Interviewer: A lone arginine stands out in a site rich in small and nonpolar residues on IorB, a subunit of archaeal indolepyruvate oxidoreductase.

The target is: MKYNIQLVGVGGQGVLLASTVLGNAAVSEGLEVAMSEVHGMAQRGGSVQCSVRFGHEIYSPLIPAGGADLLLGFEPAETLRNITSVSQNSFIITNTSPIIPISVSIGQGVYPPLDEILDALRSVNEKVIAIDATARAIEAGRAITANAVLIGAIAAVKGFPLSRQRVLDALLDAVPTKAQDVNIRAFDLGYNEVKDR

The starting nanobody is: EVQLLESGGGLVQPGGSLRLSCAASGFTPRIYASSWVRQAPGKGPEWVSGIIESSGTTYYADSVKGRFTISRDNSKNTLYLQMNSLRAEDTAVYYCAKELLDNEFQDDEEYRGQGTLVTVSS

Structure prediction before any mutation:
Amino acid sequence: MKYNIQLVGVGGQGVLLASTVLGNAAVSEGLEVAMSEVHGMAQRGGSVQCSVRFGHEIYSPLIPAGGADLLLGFEPAETLRNITSVSQNSFIITNTSPIIPISVSIGQGVYPPLDEILDALRSVNEKVIAIDATARAIEAGRAITANAVLIGAIAAVKGFPLSRQRVLDALLDAVPTKAQDVNIRAFDLGYNEVKDR
Amino acid sequence: EVQLLESGGGLVQPGGSLRLSCAASGFTPRIYASSWVRQAPGKGPEWVSGIIESSGTTYYADSVKGRFTISRDNSKNTLYLQMNSLRAEDTAVYYCAKELLDNEFQDDEEYRGQGTLVTVSS
Repeated sequence: MKYNIQLVGVGGQGVLLASTVLGNAAVSEGLEVAMSEVHGMAQRGGSVQCSVRFGHEIYSPLIPAGGADLLLGFEPAETLRNITSVSQNSFIITNTSPIIPISVSIGQGVYPPLDEILDALRSVNEKVIAIDATARAIEAGRAITANAVLIGAIAAVKGFPLSRQRVLDALLDAVPTKAQDVNIRAFDLGYNEVKDR
Repeated sequence: EVQLLESGGGLVQPGGSLRLSCAASGFTPRIYASSWVRQAPGKGPEWVSGIIESSGTTYYADSVKGRFTISRDNSKNTLYLQMNSLRAEDTAVYYCAKELLDNEFQDDEEYRGQGTLVTVSS
């Protein structure tokens, strides 16, 4: 089996943490893993893309067009920008809290209304889960844990091949001990929002 | 190092209003999110309101929705909480907190001020 996850967002949202957690969870289940950070080094609000592939006979981290089983979007416009990575049978999970890029803030562009972004996603895919992961993270106690909310949401997707506990353990191993309680709450909020969908 | 200083607390009657301020001074790092947290006597901390710095998106606890408004003035490095229709249960020490950008592995604690006391009493 092979499972391909495309993670997208803006620098600082925890795309790298989420990819690390998912990769480590897959290793803990005895699977082969290939990972990459495609866009990279933009730490100041630029686009970030990570790929995580796991299963058997994984030779490359690259996901071809339409080849993602799941697109995880930390930022709504970034989710839409990467729609070519999925097929009609893919899951799309997107945060609904926007991060307005500096170019828009200084008048060099337009950020689309959220409704238009969600309509566009749903026009090409029937498995779209929109979650306000930022609101759930704040409810859990820290806005930075929006990544943990989204990791919890992934773990609840129907047919997701990694166990909830392996994903949770990998998350807790990736954060300091003093942050574990807030990350458990954030994870559970995301998991519970998706588990019956 | 950044220092956060809350102000604007005081004694107010029920139904009254206060505006809290949180001024940042010193070296100001890039901030992901700013929030207000309160702690009533004998209780644990309660998150009140937050704002994502890049987008300006605001969030509120159910207990304060419609009564409190979070805002910021980035030219003054100041976060505000406008509190209207105050109730006795709003009595607490109010703290501002700031989450660093580029802290996705949560290695750094958020910055927090010393707090300002709000007392709502007849």

Designer: That is target R142, numbering each chain sequentially rather than by an antibody scheme. Every structure and change in binding here is predicted, not measured.

Interviewer: The first nanobody mutation is P to D at position 29, in CDR1, where proline makes no steady target contact. Is it a predicted upgrade?

Designer: No, a downgrade, with no reliable pose. Contacts don't explain it, and the starting nanobody remains the parent sequence.

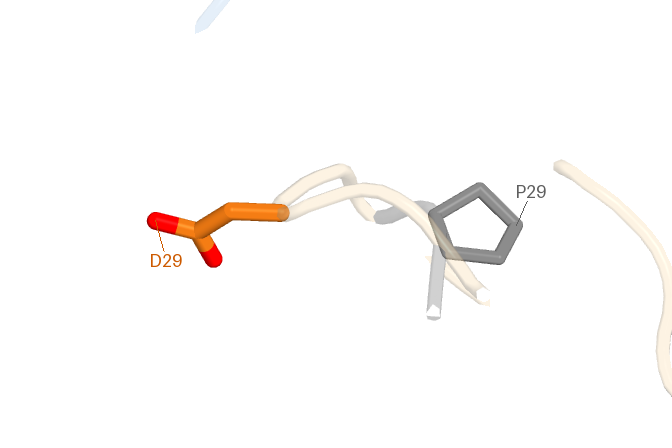
P to D at position 29 is overlaid on the parent pose, old side chain gray and new orange, with no target residue (otherwise blue) close enough to draw. Throughout, dashed lines are the polar contacts of just the one model drawn; the text follows the consensus of the predictions, so the two can differ.

Interviewer: Take R to K at position 30, S to K at 55 and E to V at 104. R30 touches target R44, S55 hydrogen-bonds to the backbone of target P98, and E104 to that of G14 and V15. Better, worse or tie?

Designer: Far worse in prediction, with no dependable pose. Valine cannot make glutamate's side-chain hydrogen bonds, though either lysine may share the blame.

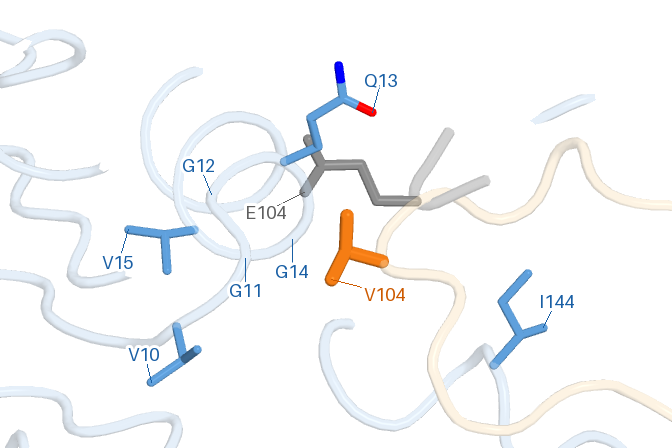
E to V at position 104, with target G12, G14 and V15.

Interviewer: Consider S to E at position 55, F to M at 105 and Q to N at 106. In CDR3, F105 rests on target L16 and L17, while Q106 touches target I144 and A179 and hydrogen-bonds to N183. Is affinity intact?

Designer: No, predicted affinity drops sharply, and the new contacts are uncertain. Losing the ring or shortening the amide's reach could matter, but no mutation is isolated.

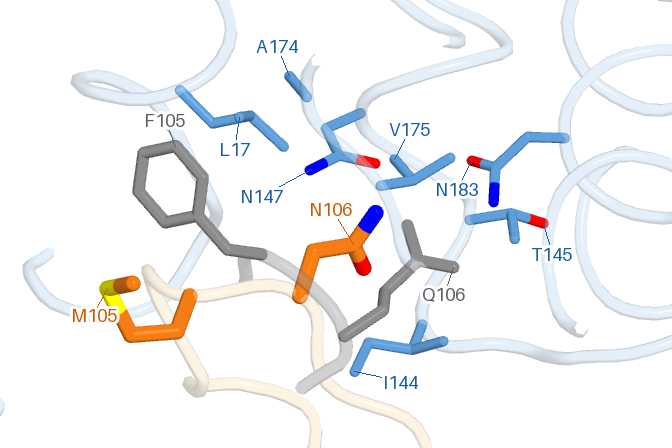
F to M at position 105 and Q to N at 106, with target L17, I144 and N183.

Interviewer: Does Q to T at position 106 alone, replacing that partner of target N183, strengthen or weaken the complex?

Designer: It greatly weakens the modelled complex, leaving no clear pose. Threonine is probably too short to bridge the gap.

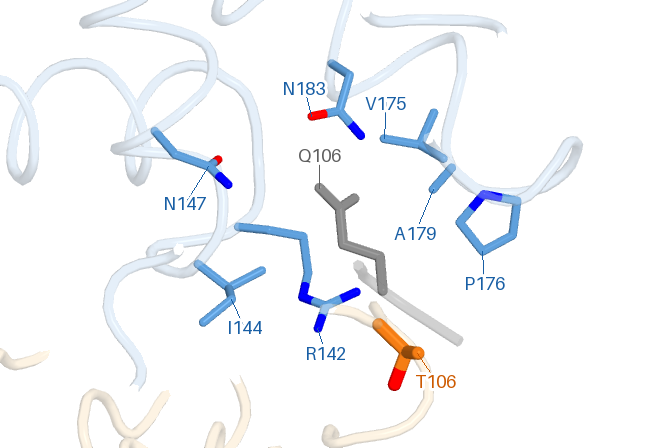
Q to T at position 106, with target I144, A179 and N183.

Interviewer: Is Q to G at position 106, removing the side chain altogether, an upgrade on the parent sequence?

Designer: No, a predicted downgrade, though milder than threonine, with the pose unresolved. Both lose glutamine's reach, and threonine's branching may cost something extra.

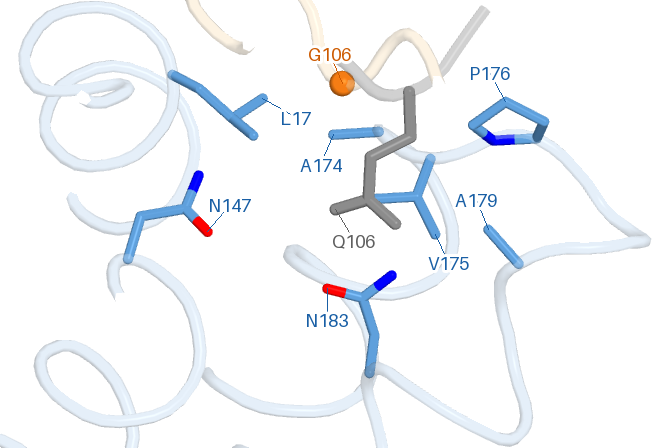
Q to G at position 106, with target N147, A179 and N183.

Interviewer: Now I to M at position 52, L to I at 101 and N to P at 103. I52 leans on target T134, L101 grazes target G11 and G12, and N103 brushes target R142 and I144. How would you tag this design?

Designer: Far worse by prediction, without a trustworthy pose. Proline might distort CDR3, but the three effects can't be separated.

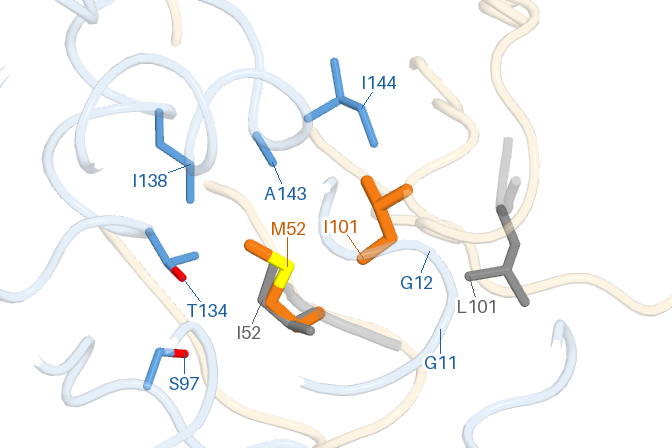
I to M at position 52 and L to I at 101, overlaid on the parent pose, with target G11, G12 and T134.

Interviewer: Y to R at position 32 replaces a ring lying against target A143 and I144. Does affinity hold?

Designer: No, computed affinity falls steeply, and placement is uncertain. A positive charge may suit that nonpolar patch poorly, especially beside target R142.

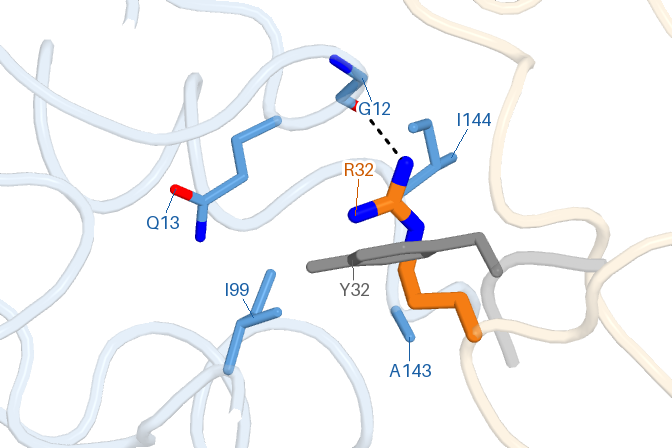
Y to R at position 32, with target A143 and I144.

Interviewer: Next come R to Y at position 30, S to L at 54 and L to W at 100. R30 meets target R44, S54 skims target I99 and I100, and binder L100 just reaches target I144. Stronger or weaker?

Designer: Much weaker in the model, with no convincing pose. The bulky replacements may crowd the loops, though none can be singled out.

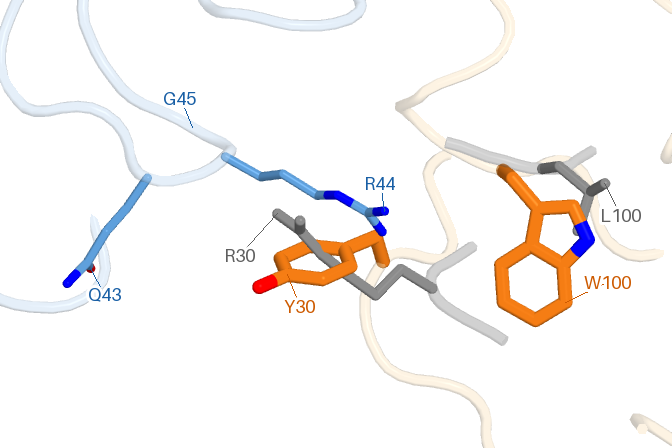
R to Y at position 30 and L to W at 100, with target Q43, R44 and G45.

Interviewer: R to N at position 30 removes a positive side chain lying against the likewise positive target R44. An upgrade?

Designer: No, a predicted downgrade, with contacts unresolved. Perhaps arginine's packing outweighs the repulsion.

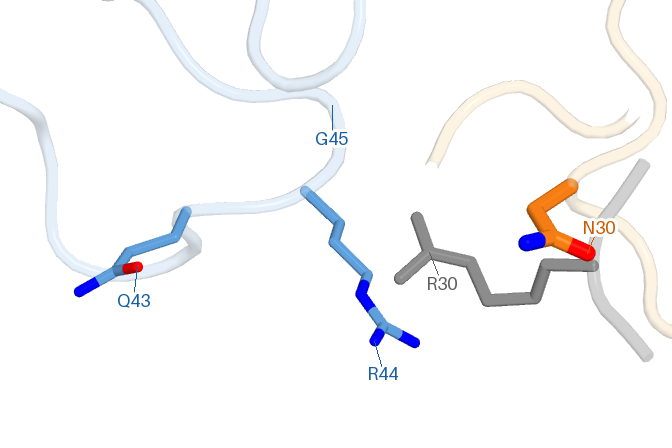
R to N at position 30, with target Q43, R44 and G45.

Interviewer: Combine S to N at positions 54 and 55, beside the target's P98 to I100 loop, with Q to G at 106, the partner of target N183. Better, worse or tie?

Designer: Worse in prediction, and without a reliable pose. The glycine alone also loses, so this says little about the asparagines.

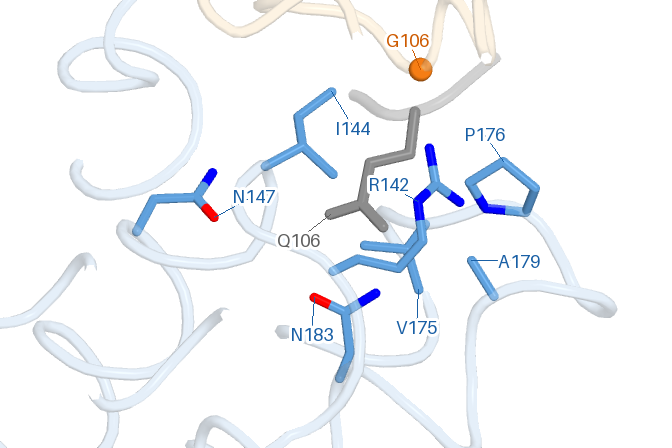
Q to G at position 106, with target I144, A179 and N183.

Interviewer: Take I to L at position 52, S to R at 54 and Y to F at 59, all in CDR2. Y59 hydrogen-bonds to target S97 and D132 and covers T134, A135 and I138. Is affinity preserved?

Designer: No, expected affinity drops heavily, and no clear pose emerges. Phenylalanine lacks the bonding hydroxyl, but arginine beside the target's isoleucines, or the reshaped position 52, could be responsible.

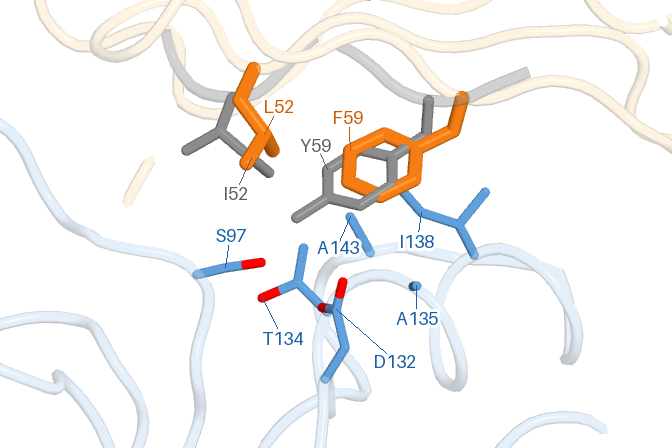
Y to F at position 59 and I to L at 52, with target S97, D132 and T134.

Interviewer: Does Y to M at position 59, giving up both that ring and its hydroxyl, strengthen or weaken the complex?

Designer: Neither: predicted binding is about the same, so the parent sequence stays. M59 still touches target A135 and I138, suggesting tyrosine's hydrogen bonds are dispensable. New packing elsewhere, including binder A33 on target I138, may compensate.

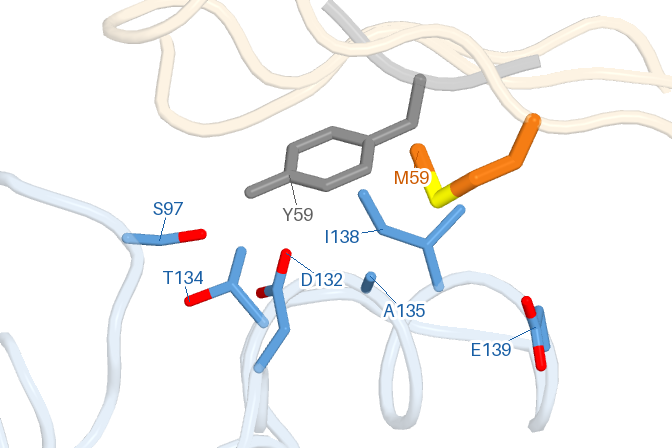
Y to M at position 59, with target D132, A135 and I138.

Interviewer: Consider T to P at position 28, P to D at 29 and S to N at 54. T28 and P29 have no steady target contact, and S54 only skims target I99 and I100. An upgrade?

Designer: Yes, a large predicted upgrade, and this becomes the parent sequence. N54 nestles against both isoleucines and hydrogen-bonds to the I100 backbone, while binder P28 and D29 make no steady contact. Binder I31 now meets target I99 and binder E99 bonds to the target's I144 backbone, though Y32 loses its packing.

N54 is a plausible contributor, but nothing isolates it. Both it and D29 also appear in losing designs, so context seems to matter.

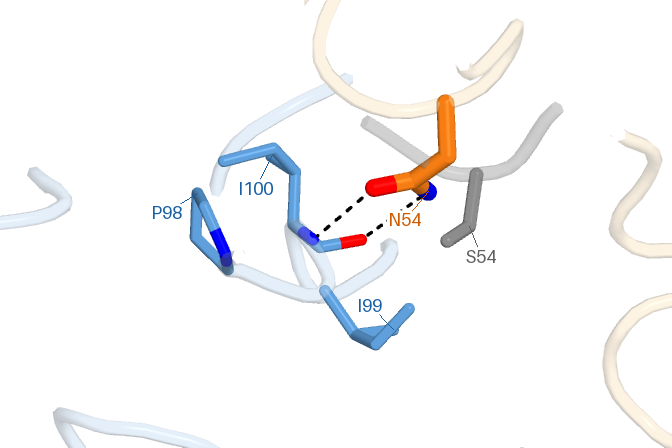
S to N at position 54, with target P98, I99 and I100.

Interviewer: A to M at position 33 replaces a CDR1 residue that hardly reaches target A143. Which tag does it get?

Designer: Far better in prediction, and it joins the parent sequence. M33 sits against A143, probably filling space that alanine leaves empty. Binder S55 also gains contact with target I100, while binder I52 leaves target T134.

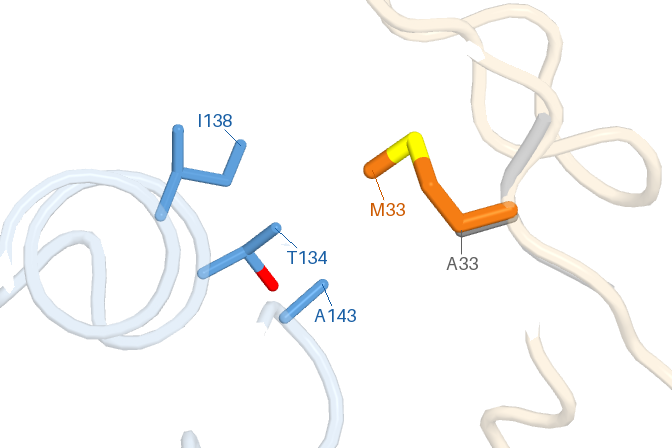
A to M at position 33, with target T134, I138 and A143.

Interviewer: Does S to K at position 55, replacing that serine against target I100, leave affinity intact?

Designer: No, predicted affinity plunges, so the serine stays. K55 touches target P98 and I100, and binder D102 gains a salt bridge to target R44. But N54 loses its packing on target I99 and its bond to the I100 backbone, suggesting that the long lysine displaces its neighbour.

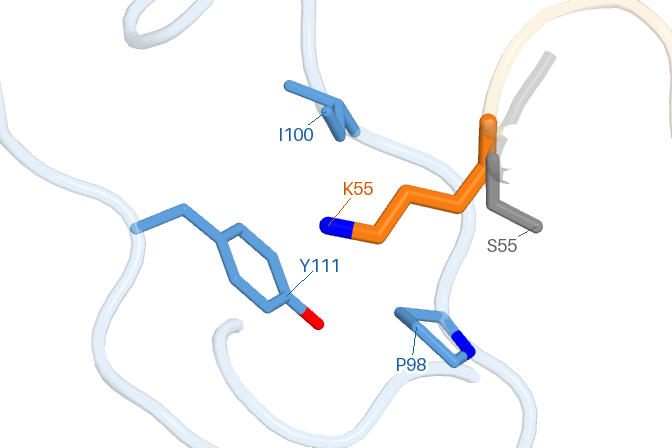
S to K at position 55, with target P98, I100 and Y111.

Interviewer: Which design comes out best overall?

Designer: The one with T to P at position 28, P to D at 29, A to M at 33 and S to N at 54, predicted to bind far better than the start.

Its sequence is: EVQLLESGGGLVQPGGSLRLSCAASGFPDRIYMSSWVRQAPGKGPEWVSGIIENSGTTYYADSVKGRFTISRDNSKNTLYLQMNSLRAEDTAVYYCAKELLDNEFQDDEEYRGQGTLVTVSS

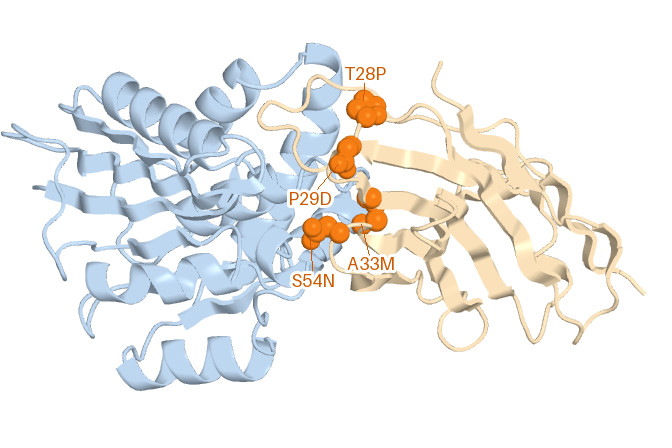
The whole final complex, target pale blue and binder pale orange, with side chains that differ from the start as orange spheres.

Interviewer: What does this target want from a binder?

Designer: The predictions favor nonpolar packing alongside hydrogen bonds to the target's backbone. The clearest evidence supports methionine at 33 against target A143 and a long amide at 106 reaching target N147 and N183. Asparagine at 54 appears to suit the target's I99 and I100 when position 55 stays small. Position 59 covers target A135 and I138, with tyrosine or, in the starting background, methionine.

In the best model, binder E99 pairs with target R142, E104 bonds to the target backbone at G12 and G14 through L17, F105 covers target L16 and L17, and W47 meets target I138. That suggests keeping these acids and aromatics, though none is tested alone.

The predictions argue against shortening 106 or placing lysine at 55 and, in the starting background, against arginine at 32, asparagine at 30 or aspartate at 29 on its own.